The target is a bacterial 5-hydroxyisourate hydrolase, an enzyme of uric acid breakdown. The site combines nonpolar side chains on its strands and loops with a glycine-rich turn whose backbone is open to hydrogen bonding.

Target sequence: MAAPPPTISTHVLDLGRGEPATGVPVAIFRLSPAGQPELLGEMTTDPDGRVVDLLGGAELIAGDYQLVFDMAAYADDQGAEPAFFENLALGFRIDDVGRGYHVPLLLSPFGVSSYRGS

Starting minibinder, 93 residues: GFYRLELSEEEKERIIRTIREHIREYPEDFGDFAGDPSIEILNAFRAENGRTVVIVRLRRGGHTAPYVFIIDENEVVDFMELPEDAEFIFFVQ

Computed backbone of the complex, before any changes:
């Protein structure tokens, strides 16, 4: 079987609840050289807490990207107290379009853990 | 809530066995750690749903990386490779 085309994926894990974070709205943008965002997609994490192709089949293009996770919507869906962080945004640069990129998010009661992209 | 666990040696052995068996069953998910890595428990917590959250360091063939595993009894429910810096930001040893 041929490998799937390079894309951007995420995995959200909710340590506090002890499970993958299902139904997290995730938006992905590519920034122009002038810094203007272009919305590339809006998806939600699946039952395993994943979005396997944030580009929705589109070609991976080099550039500056931003993932935005809607934490307020996630907290509301779980019946939890309002989230302290209403949105979490993660910025990263992609130069090598010949490989895929995985950008995970770890949620914990201590706050959101920082991590390195690519 | 979510709270830190002090694991007995028996509990540590069970957790390590559970993780090792999972890696052996799904080697495609573990890259350089497929096979028989050493597994060092760094920290453990009880989640709100009663599951065990365990932070480990995997080592194999000169490679090392931290991971988090969510364990329900004797089954790995989910896991995530952590960036090297996550141990210092997230869990003080």
């Amino acid at each position: 079987m041929a490998a799937p085309p390079p894309t951007i994926s995420t995995h959200v894990l909710d340590l506090g609840r002890g499970e993958p974070a299902t139904g997290v709205p995730v938006a992905i943008f590519r920034l122009s050289p002038a810094g203007q965002p272009e919305l590339l997609g809006e998806m939600t994490t699946d039952p395993d807490g994943r979005v396997v192709d944030l580009l929705g089949g589109a070609e991976l293009i080099a550039g500056d990207y931003q993932l935005v996770f809607d934490m307020a919507a996630y907290a509301d869906d779980q019946g939890a107290e309002p989230a302290f962080f209403e949105n979490l945004a993660l910025g990263f640069r992609i130069d090598d379009v010949g490989r895929g990129y995985h950008v995970p998010l770890l949620l914990s009661p201590f706050g959101v853990s920082s991590y390195r992209g690519s | 809530g979510f709270y830190r666990l002090e694991l007995s040696e028996e509990e540590k052995e069970r957790i390590i066995r559970t993780i090792r068996e999972h890696i052996r069953e799904y080697p495609e998910d573990f890259g350089d750690f497929a096979g028989d890595p050493s597994i060092e428990i760094l920290n453990a917590f009880r989640a709100e749903n009663g599951r065990t959250v365990v932070i480990v360091r995997l080592r194999r063939g000169g490679h090392t990386a931290p991971y988090v595993f969510i364990i329900d009894e004797n089954e790995v429910v989910d896991f995530m490779e952590l960036p090297e810096d996550a141990e210092f930001i997230f869990f003080v040893q």

All structures and outcomes here are computed, so every statement about binding is a computational prediction rather than an experimental measurement.

Initially, the binder's Glu48, Asn49 and Arg51 hydrogen-bond to the target's turn, Gly16 to Gly18. Binder Phe2, Val68, Ile70 and Phe90 surround target Leu15, while binder Asp78 and Met80 meet target His11 and Leu13. This design is the first lead, and every replacement below is in the binder.

## Variant 1: positions 2, 51, 85

With valine in place of Phe2, tyrosine in place of Arg51 and arginine in place of Asp85, the modelled interface deteriorates sharply. The loop residue Phe2 spans target Leu15, Gly16, Pro109 and Phe110; the shorter valine reaches only Gly16 and Pro109. Tyr51 loses arginine's hydrogen bond to the target's Gly18 backbone, and position 85 stays outside the interface. Either loss could contribute.

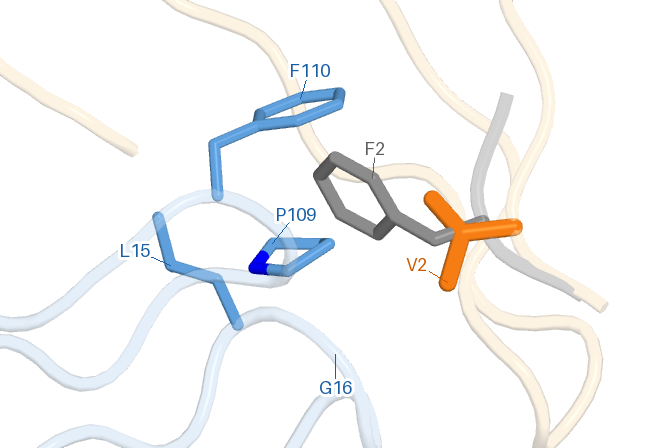
Valine in place of Phe2 near target Leu15, Gly16, Pro109 and Phe110, with the old side chain gray, the new orange and target residues blue. In every panel, a dashed line is a polar contact in that particular model; the text follows the consensus of the predictions, so the two can differ.

## Variant 2: positions 2, 47, 78

Asparagine in place of Phe2, valine in place of Ala47 and serine in place of Asp78 are strongly disfavored by the calculation. Asn2 hydrogen-bonds to target Gly16 but gives up Leu15 and Pro109, and Ser78 loses target His11 and Leu13. The binder moves, breaking the bonds from its Glu48 and Asn49 to target Gly16 and Gly18.

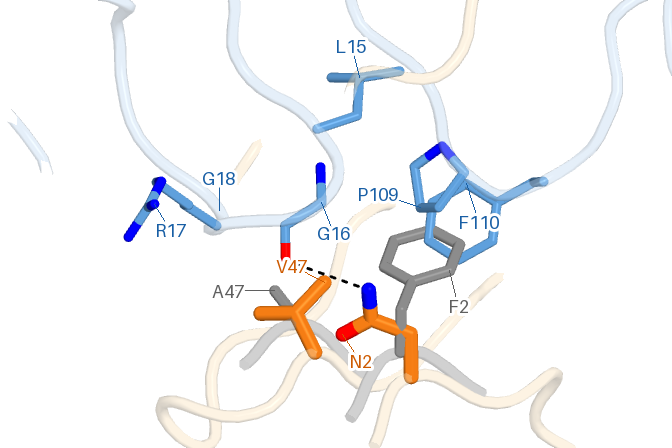
Asparagine and valine in place of Phe2 and Ala47, near target Leu15 to Gly18 and Phe110.

## Variant 3: positions 73, 78, 89

Given glycine in place of Glu73, serine in place of Asp78 and glutamine in place of Ile89, the modelled interface improves. The contacts do not explain why: Ser78 keeps only target Pro20, dropping the His11 hydrogen bond and Leu13, while Gly73 has no lasting partner and Gln89 merely grazes target Ser113. All three pass into the current lead.

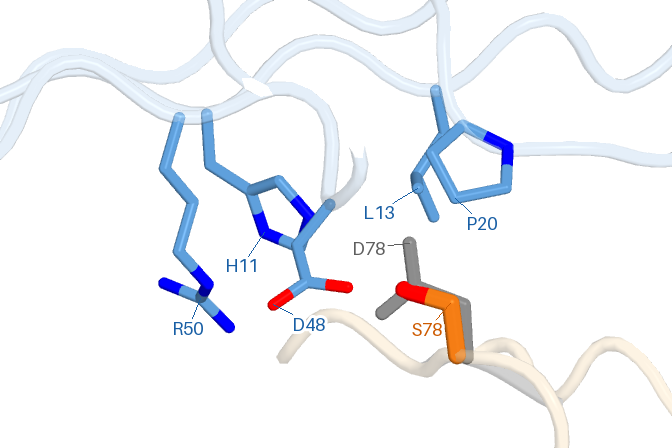
Serine in place of Asp78, beside target His11, Leu13 and Pro20.

## Variant 4: positions 47, 53, 78

Histidine in place of Ala47, glutamate in place of Val53 and proline in place of Ser78 make a variant far inferior by the score. No reliable binding mode emerges. Plausibly, glutamate puts a charge where valine meets target Leu15, and proline, lacking a backbone NH, disturbs the binder's fourth strand.

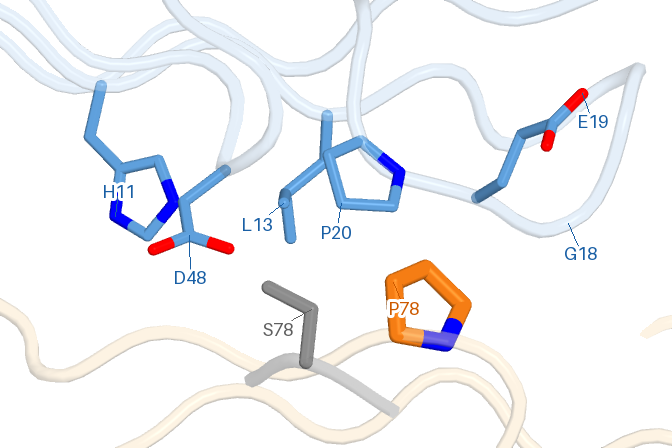
Proline in place of Ser78, near target His11, Leu13 and Pro20.

## Variant 5: positions 47, 49, 51

Methionine in place of Ala47, arginine in place of Asn49 and leucine in place of Arg51 are predicted to weaken binding greatly. The binder's placement becomes uncertain. In the current lead, Asn49 and Arg51 hydrogen-bond to the target's turn, so changing both may remove that anchor.

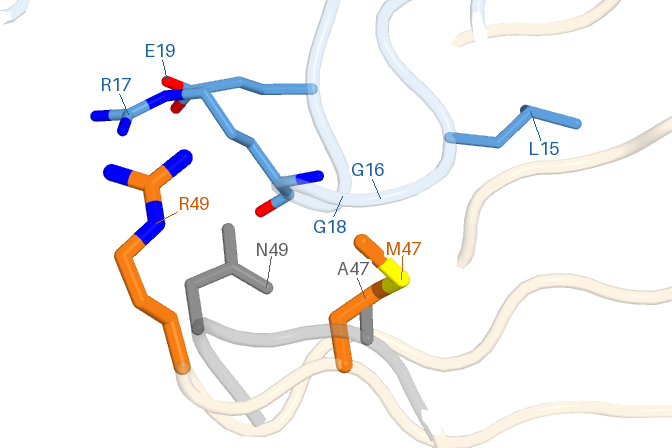
Arginine and methionine in place of Asn49 and Ala47, overlaid on the earlier pose beside target Leu15 to Glu19.

## Variant 6: positions 2, 49, 53

The modelled interaction gets much weaker with tyrosine in place of Phe2, tyrosine in place of Asn49 and serine in place of Val53. Tyr2 keeps phenylalanine's partners and Ser53 still meets target Leu15, but Tyr49 loses the hydrogen bonds to target Arg17 and Gly18, perhaps being too bulky for the turn. The binder repositions, gaining a salt bridge from its Arg51 to target Glu19 while losing contacts with Tyr115.

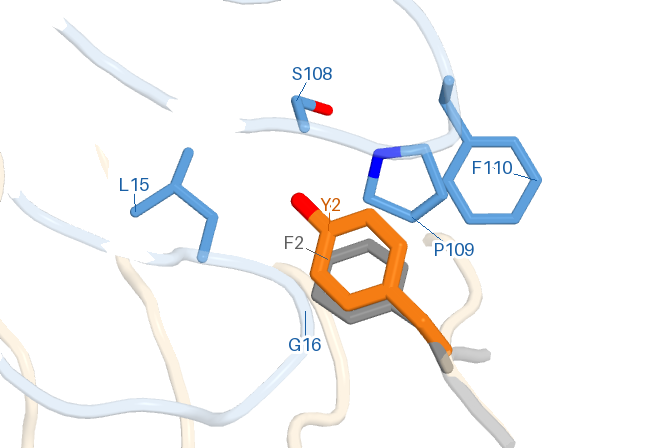
Tyrosine in place of Phe2, near target Leu15, Pro109 and Phe110.

## Variant 7: positions 48, 70, 78

Arginine in place of Glu48, methionine in place of Ile70 and asparagine in place of Ser78 are heavily disfavored by the calculation. Arg48 keeps the main-chain bond to target Gly16, though it no longer rests against that residue. Met70 retains isoleucine's partners, and Asn78 trades target Pro20 for Leu13 and a His11 hydrogen bond. The binder shifts, but these modest changes hardly explain so large a decline.

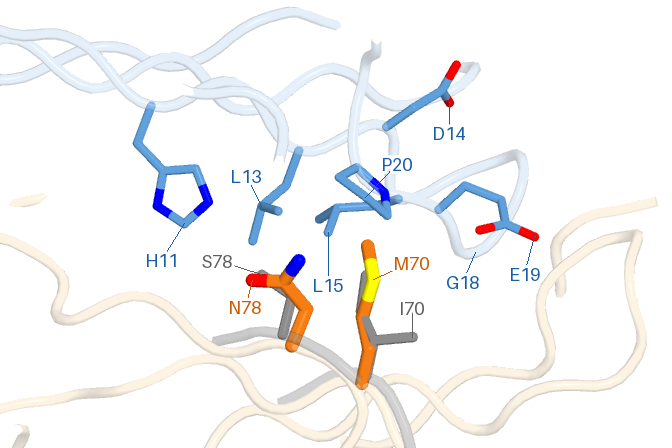
Methionine and asparagine in place of Ile70 and Ser78, near target His11, Leu13, Leu15 and Pro20.

## Variant 8: positions 47, 79

With glutamate in place of Ala47 and asparagine in place of Phe79, the modelled interface deteriorates severely, leaving no dependable complex. Both original strand residues only brush the target, Ala47 at the turn and Phe79 near His11, Leu13 and Arg50. Glutamate may crowd the turn, or losing the ring may unsettle the binder's sheet.

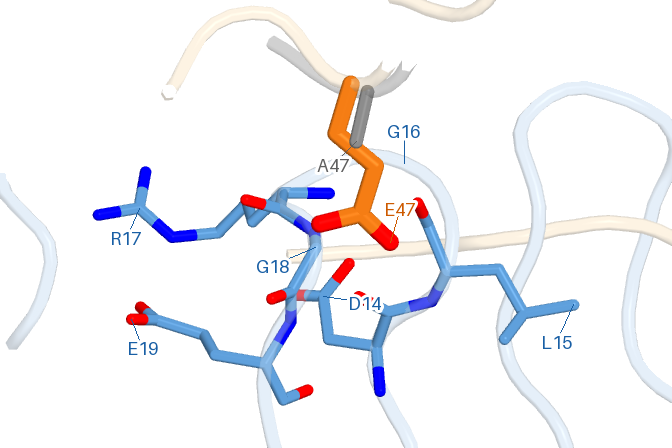
Glutamate in place of Ala47, overlaid on the earlier pose beside target Asp14 to Glu19.

## Variant 9: positions 70, 77, 78

Methionine in place of Ile70, phenylalanine in place of Val77 and tyrosine in place of Ser78 prove far inferior by the score. Met70 again keeps its partners, Phe77 reaches target Glu19, and Tyr78 covers target Leu13, Pro20 and Asp48. However, the binder moves and its Val53 and Val68 leave target Leu15, suggesting that bulk along this edge pries away contacts elsewhere.

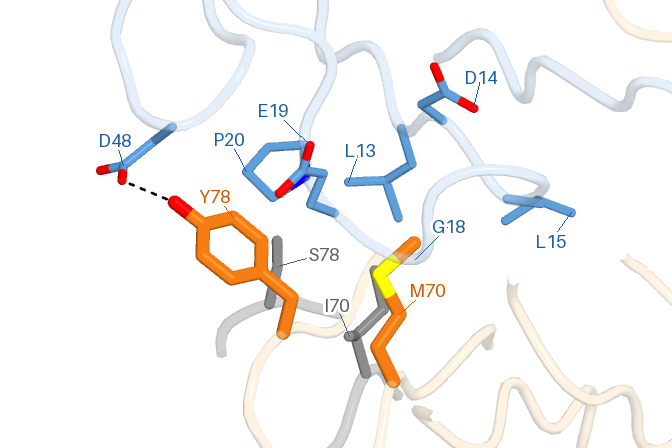
Methionine and tyrosine in place of Ile70 and Ser78, near target Leu13, Leu15, Pro20 and Asp48.

## Variant 10: positions 2, 47, 89

Isoleucine in place of Phe2, leucine in place of Ala47 and methionine in place of Gln89 greatly weaken predicted binding. Ile2 holds target Pro109 and Phe110 but misses Leu15 and Gly16. The binder settles differently, with Met89 against target Leu90 and Leu105, and the bonds to target Gly16 and Gly18 from binder Glu48 and Asn49 disappear. New nonpolar contact apparently fails to compensate.

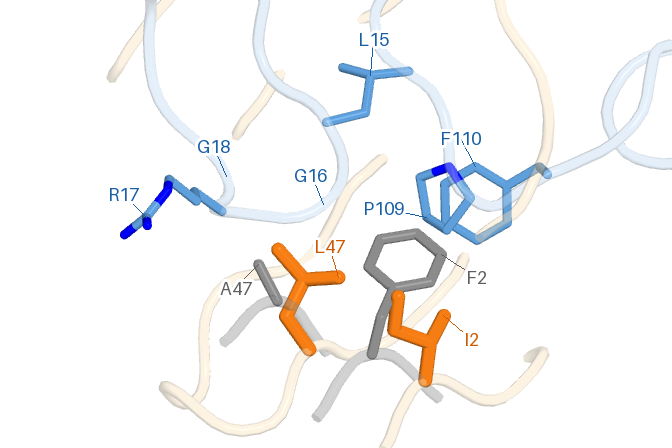
Isoleucine and leucine in place of Phe2 and Ala47, near target Leu15 to Gly18, Pro109 and Phe110.

## Variant 11: positions 2, 49

For asparagine in place of Phe2 and leucine in place of Asn49, the modelled interaction gets weaker. Asn2 disengages, and leucine's side chain cannot supply asparagine's hydrogen bonds to the turn. As the binder moves, its Tyr3 takes over target Pro109 and Phe110, which may cushion the loss.

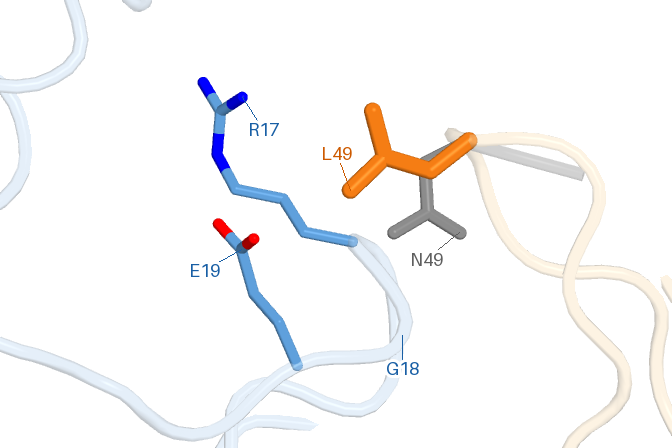
Leucine in place of Asn49, beside target Arg17, Gly18 and Glu19.

## Variant 12: positions 83, 91

Aspartate in place of Pro83 and valine in place of Phe91 are predicted to strengthen binding. Asp83 lies against target Tyr115 as proline does, and position 91 stays clear of the target. Neighboring binder Phe90 regains contact with target Phe110, so the benefit may come indirectly, from an adjustment of the second helix. Both replacements join the current lead.

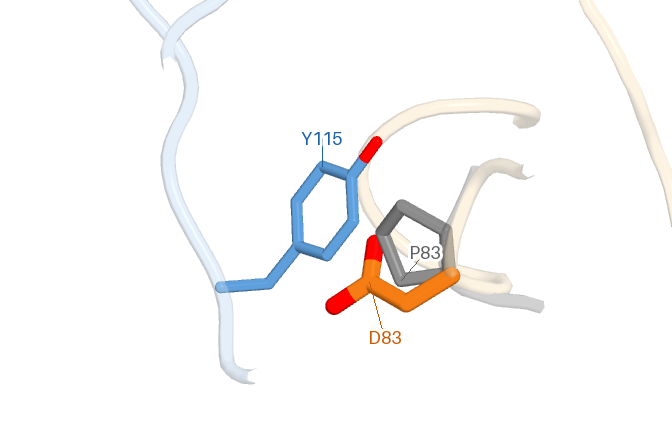
Aspartate in place of Pro83, beside target Tyr115.

## Variant 13: positions 18, 83, 90

The calculation strongly disfavors isoleucine in place of Thr18, alanine in place of Asp83 and leucine in place of Phe90. Position 18 is away from the interface. Ala83 still touches target Tyr115, but Leu90 keeps none of phenylalanine's contacts with target Leu15, Ser108 and Phe110. Binder Glu81 also loses its hydrogen bond to target Ser118, so the cost cannot be pinned on one replacement.

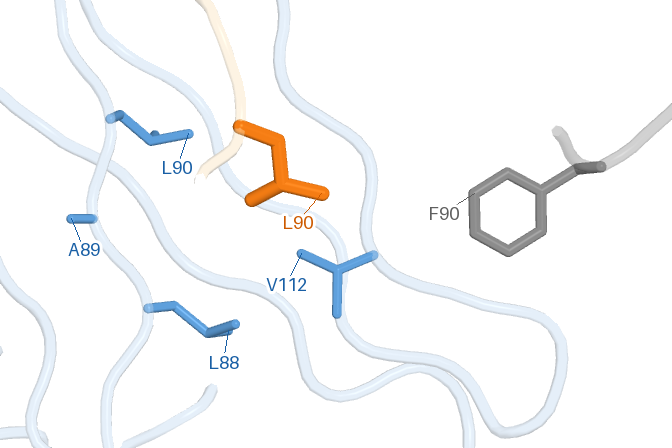
Leucine in place of Phe90, with the old binder overlaid on the new pose, near target Leu88, Ala89, Leu90 and Val112.

## Variant 14: positions 78, 87, 90

Aspartate in place of Ser78, leucine in place of Glu87 and leucine in place of Phe90 yield a variant superior by the score. Asp78 recovers the hydrogen bond to target His11 and the contact with Leu13, a plausible gain, though variant 3 improves while giving them up. Leu87 has no persistent target partner. This time Leu90 meets target Leu15 and Phe110, so its fit seems to depend on the accompanying replacements. All three enter the current lead.

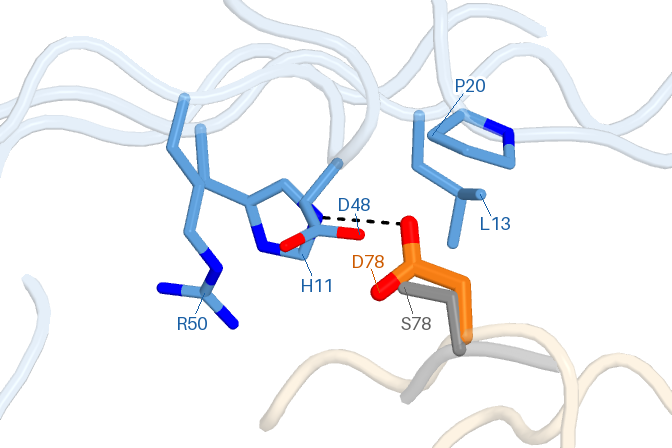
Aspartate in place of Ser78, beside target His11, Leu13 and Pro20.

## Variant 15: positions 47, 48, 51

With arginine in place of Ala47, aspartate in place of Glu48 and asparagine in place of Arg51, the modelled interface deteriorates markedly. Arg47 bonds to target Gly16 and Asn51 preserves a bond to Gly18, but Asp48 comes away. Binder Phe2 loses target Leu15 and Gly16, and binder Asn49 its Gly18 bond, as though the long arginine displaces its neighbors.

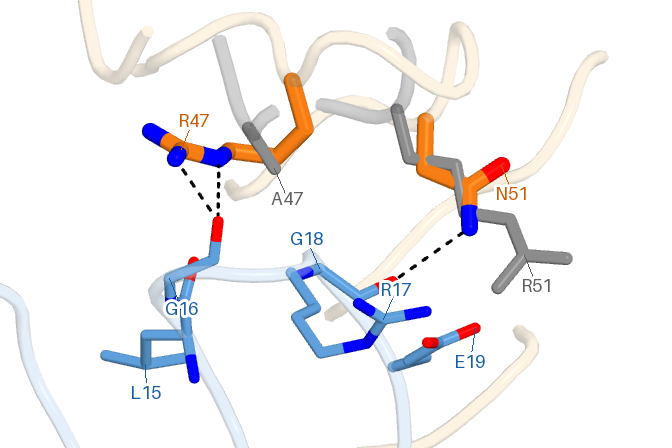
Arginine and asparagine in place of Ala47 and Arg51, beside target Leu15 to Glu19.

## Variant 16: positions 2, 70, 79

Alanine in place of Phe2, tryptophan in place of Ile70 and leucine in place of Phe79 make the modelled interaction far weaker, with no trustworthy arrangement. Alanine is presumably too small to bridge target Leu15 and Phe110, while tryptophan may overfill the space beside target Leu13 and Gly18.

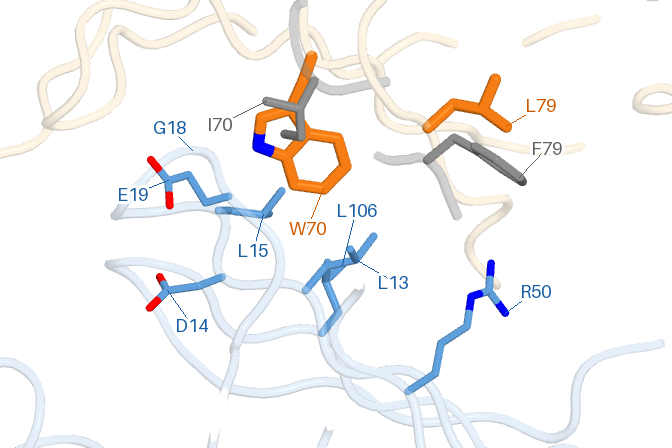
Tryptophan and leucine in place of Ile70 and Phe79, near target Leu13, Gly18 and Arg50.

## Variant 17: positions 53, 78, 93

Arginine in place of Val53, glutamate in place of Asp78 and tyrosine in place of Gln93 are predicted to weaken binding substantially. The complex cannot be placed with confidence. The original residues meet target Leu15, His11 and Phe110 respectively, and a long, charged arginine beside nonpolar Leu15 is one likely culprit.

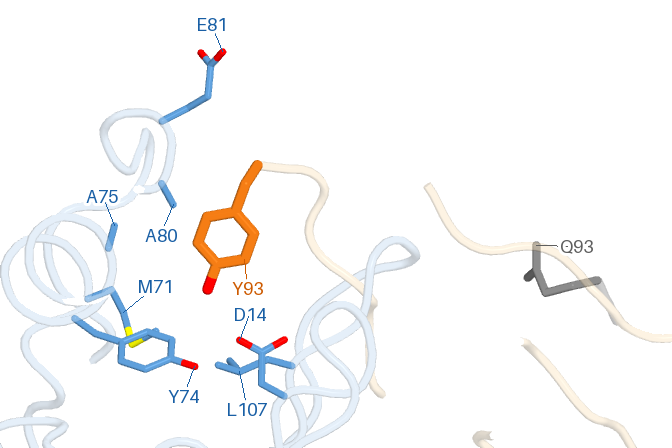
Tyrosine in place of Gln93, overlaid on the earlier pose near target Met71, Tyr74 and Leu107.

## Variant 18: positions 47, 83

Tyrosine in place of Ala47 with phenylalanine in place of Asp83 is far inferior by the score. Again the docking is unresolved. Alanine lies close along the target's turn, probably leaving little room for a ring, though added bulk beside target Tyr115 could also matter.

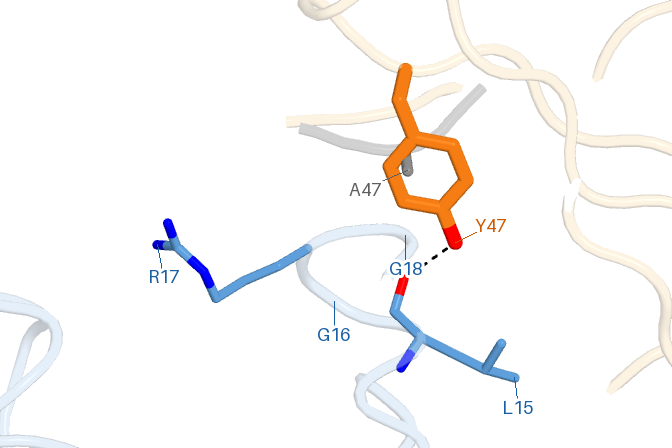
Tyrosine in place of Ala47, beside target Leu15 to Gly18.

## Variant 19: positions 2, 49, 78

The calculation disfavors methionine in place of Phe2, glutamine in place of Asn49 and glutamine in place of Asp78. Met2 retains phenylalanine's partners. Gln49 keeps the bond to target Arg17 but exchanges Gly18 for Glu19, and Gln78 bonds to the backbone of target Asp48 instead of His11. The longer polar side chains seem to overshoot the original partners.

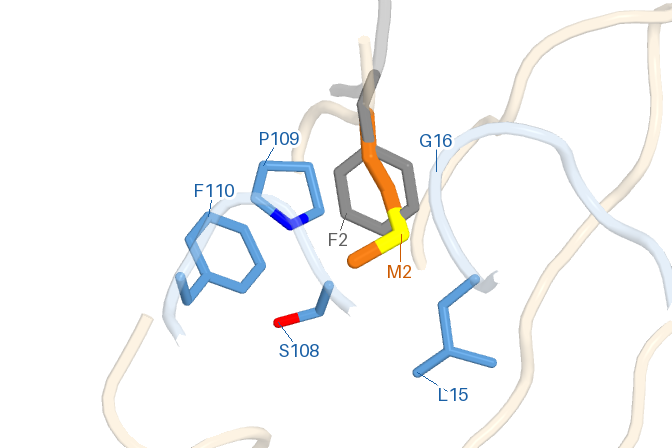
Methionine in place of Phe2, near target Leu15, Pro109 and Phe110.

## The final design

Variant 14 is the best overall, far superior to the start by the score, with a confidently modelled interface. It carries Gly73, Asp83, Leu87, Gln89, Leu90 and Val91, with Asp78 restored.

Final sequence: GFYRLELSEEEKERIIRTIREHIREYPEDFGDFAGDPSIEILNAFRAENGRTVVIVRLRRGGHTAPYVFIIDGNEVVDFMELDEDALFQLVVQ

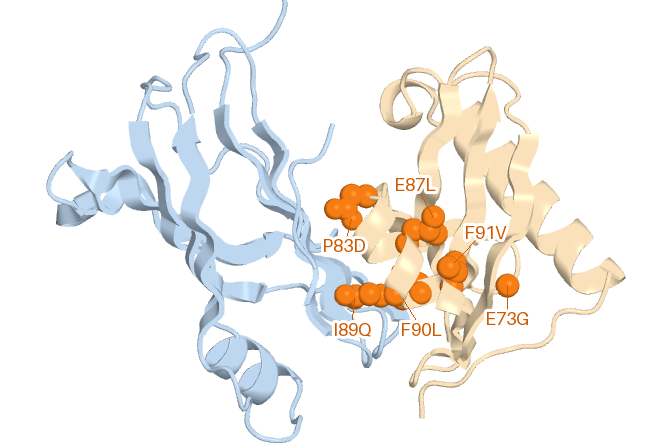
The final complex, target pale blue and binder pale orange, with side chains that differ from the start as orange spheres.

## What the target wants

Because replacements always come in groups, these preferences are inferences. The predictions favor nonpolar cover for target Leu13, Leu15, Pro109 and Phe110: phenylalanine at binder positions 2 and 45, valine at 53 and 68, isoleucine at 70, methionine at 80, and leucine or phenylalanine at 90.

At the target's turn, they favor keeping the hydrogen bonds from binder Glu48, Asn49 and Arg51, with a small alanine at 47. Binder position 78 suits a short polar residue, either aspartate bonding to target His11 or serine. Binder Glu81 and Asp83 hold the edge at target Tyr115, with Glu81 also bonding to Ser118.

The calculations argue against enlarging binder positions 47, 49 or 70, putting charge at 53, or giving up Phe2. New contacts that come at the expense of those with target Leu15 and the turn are generally disfavored.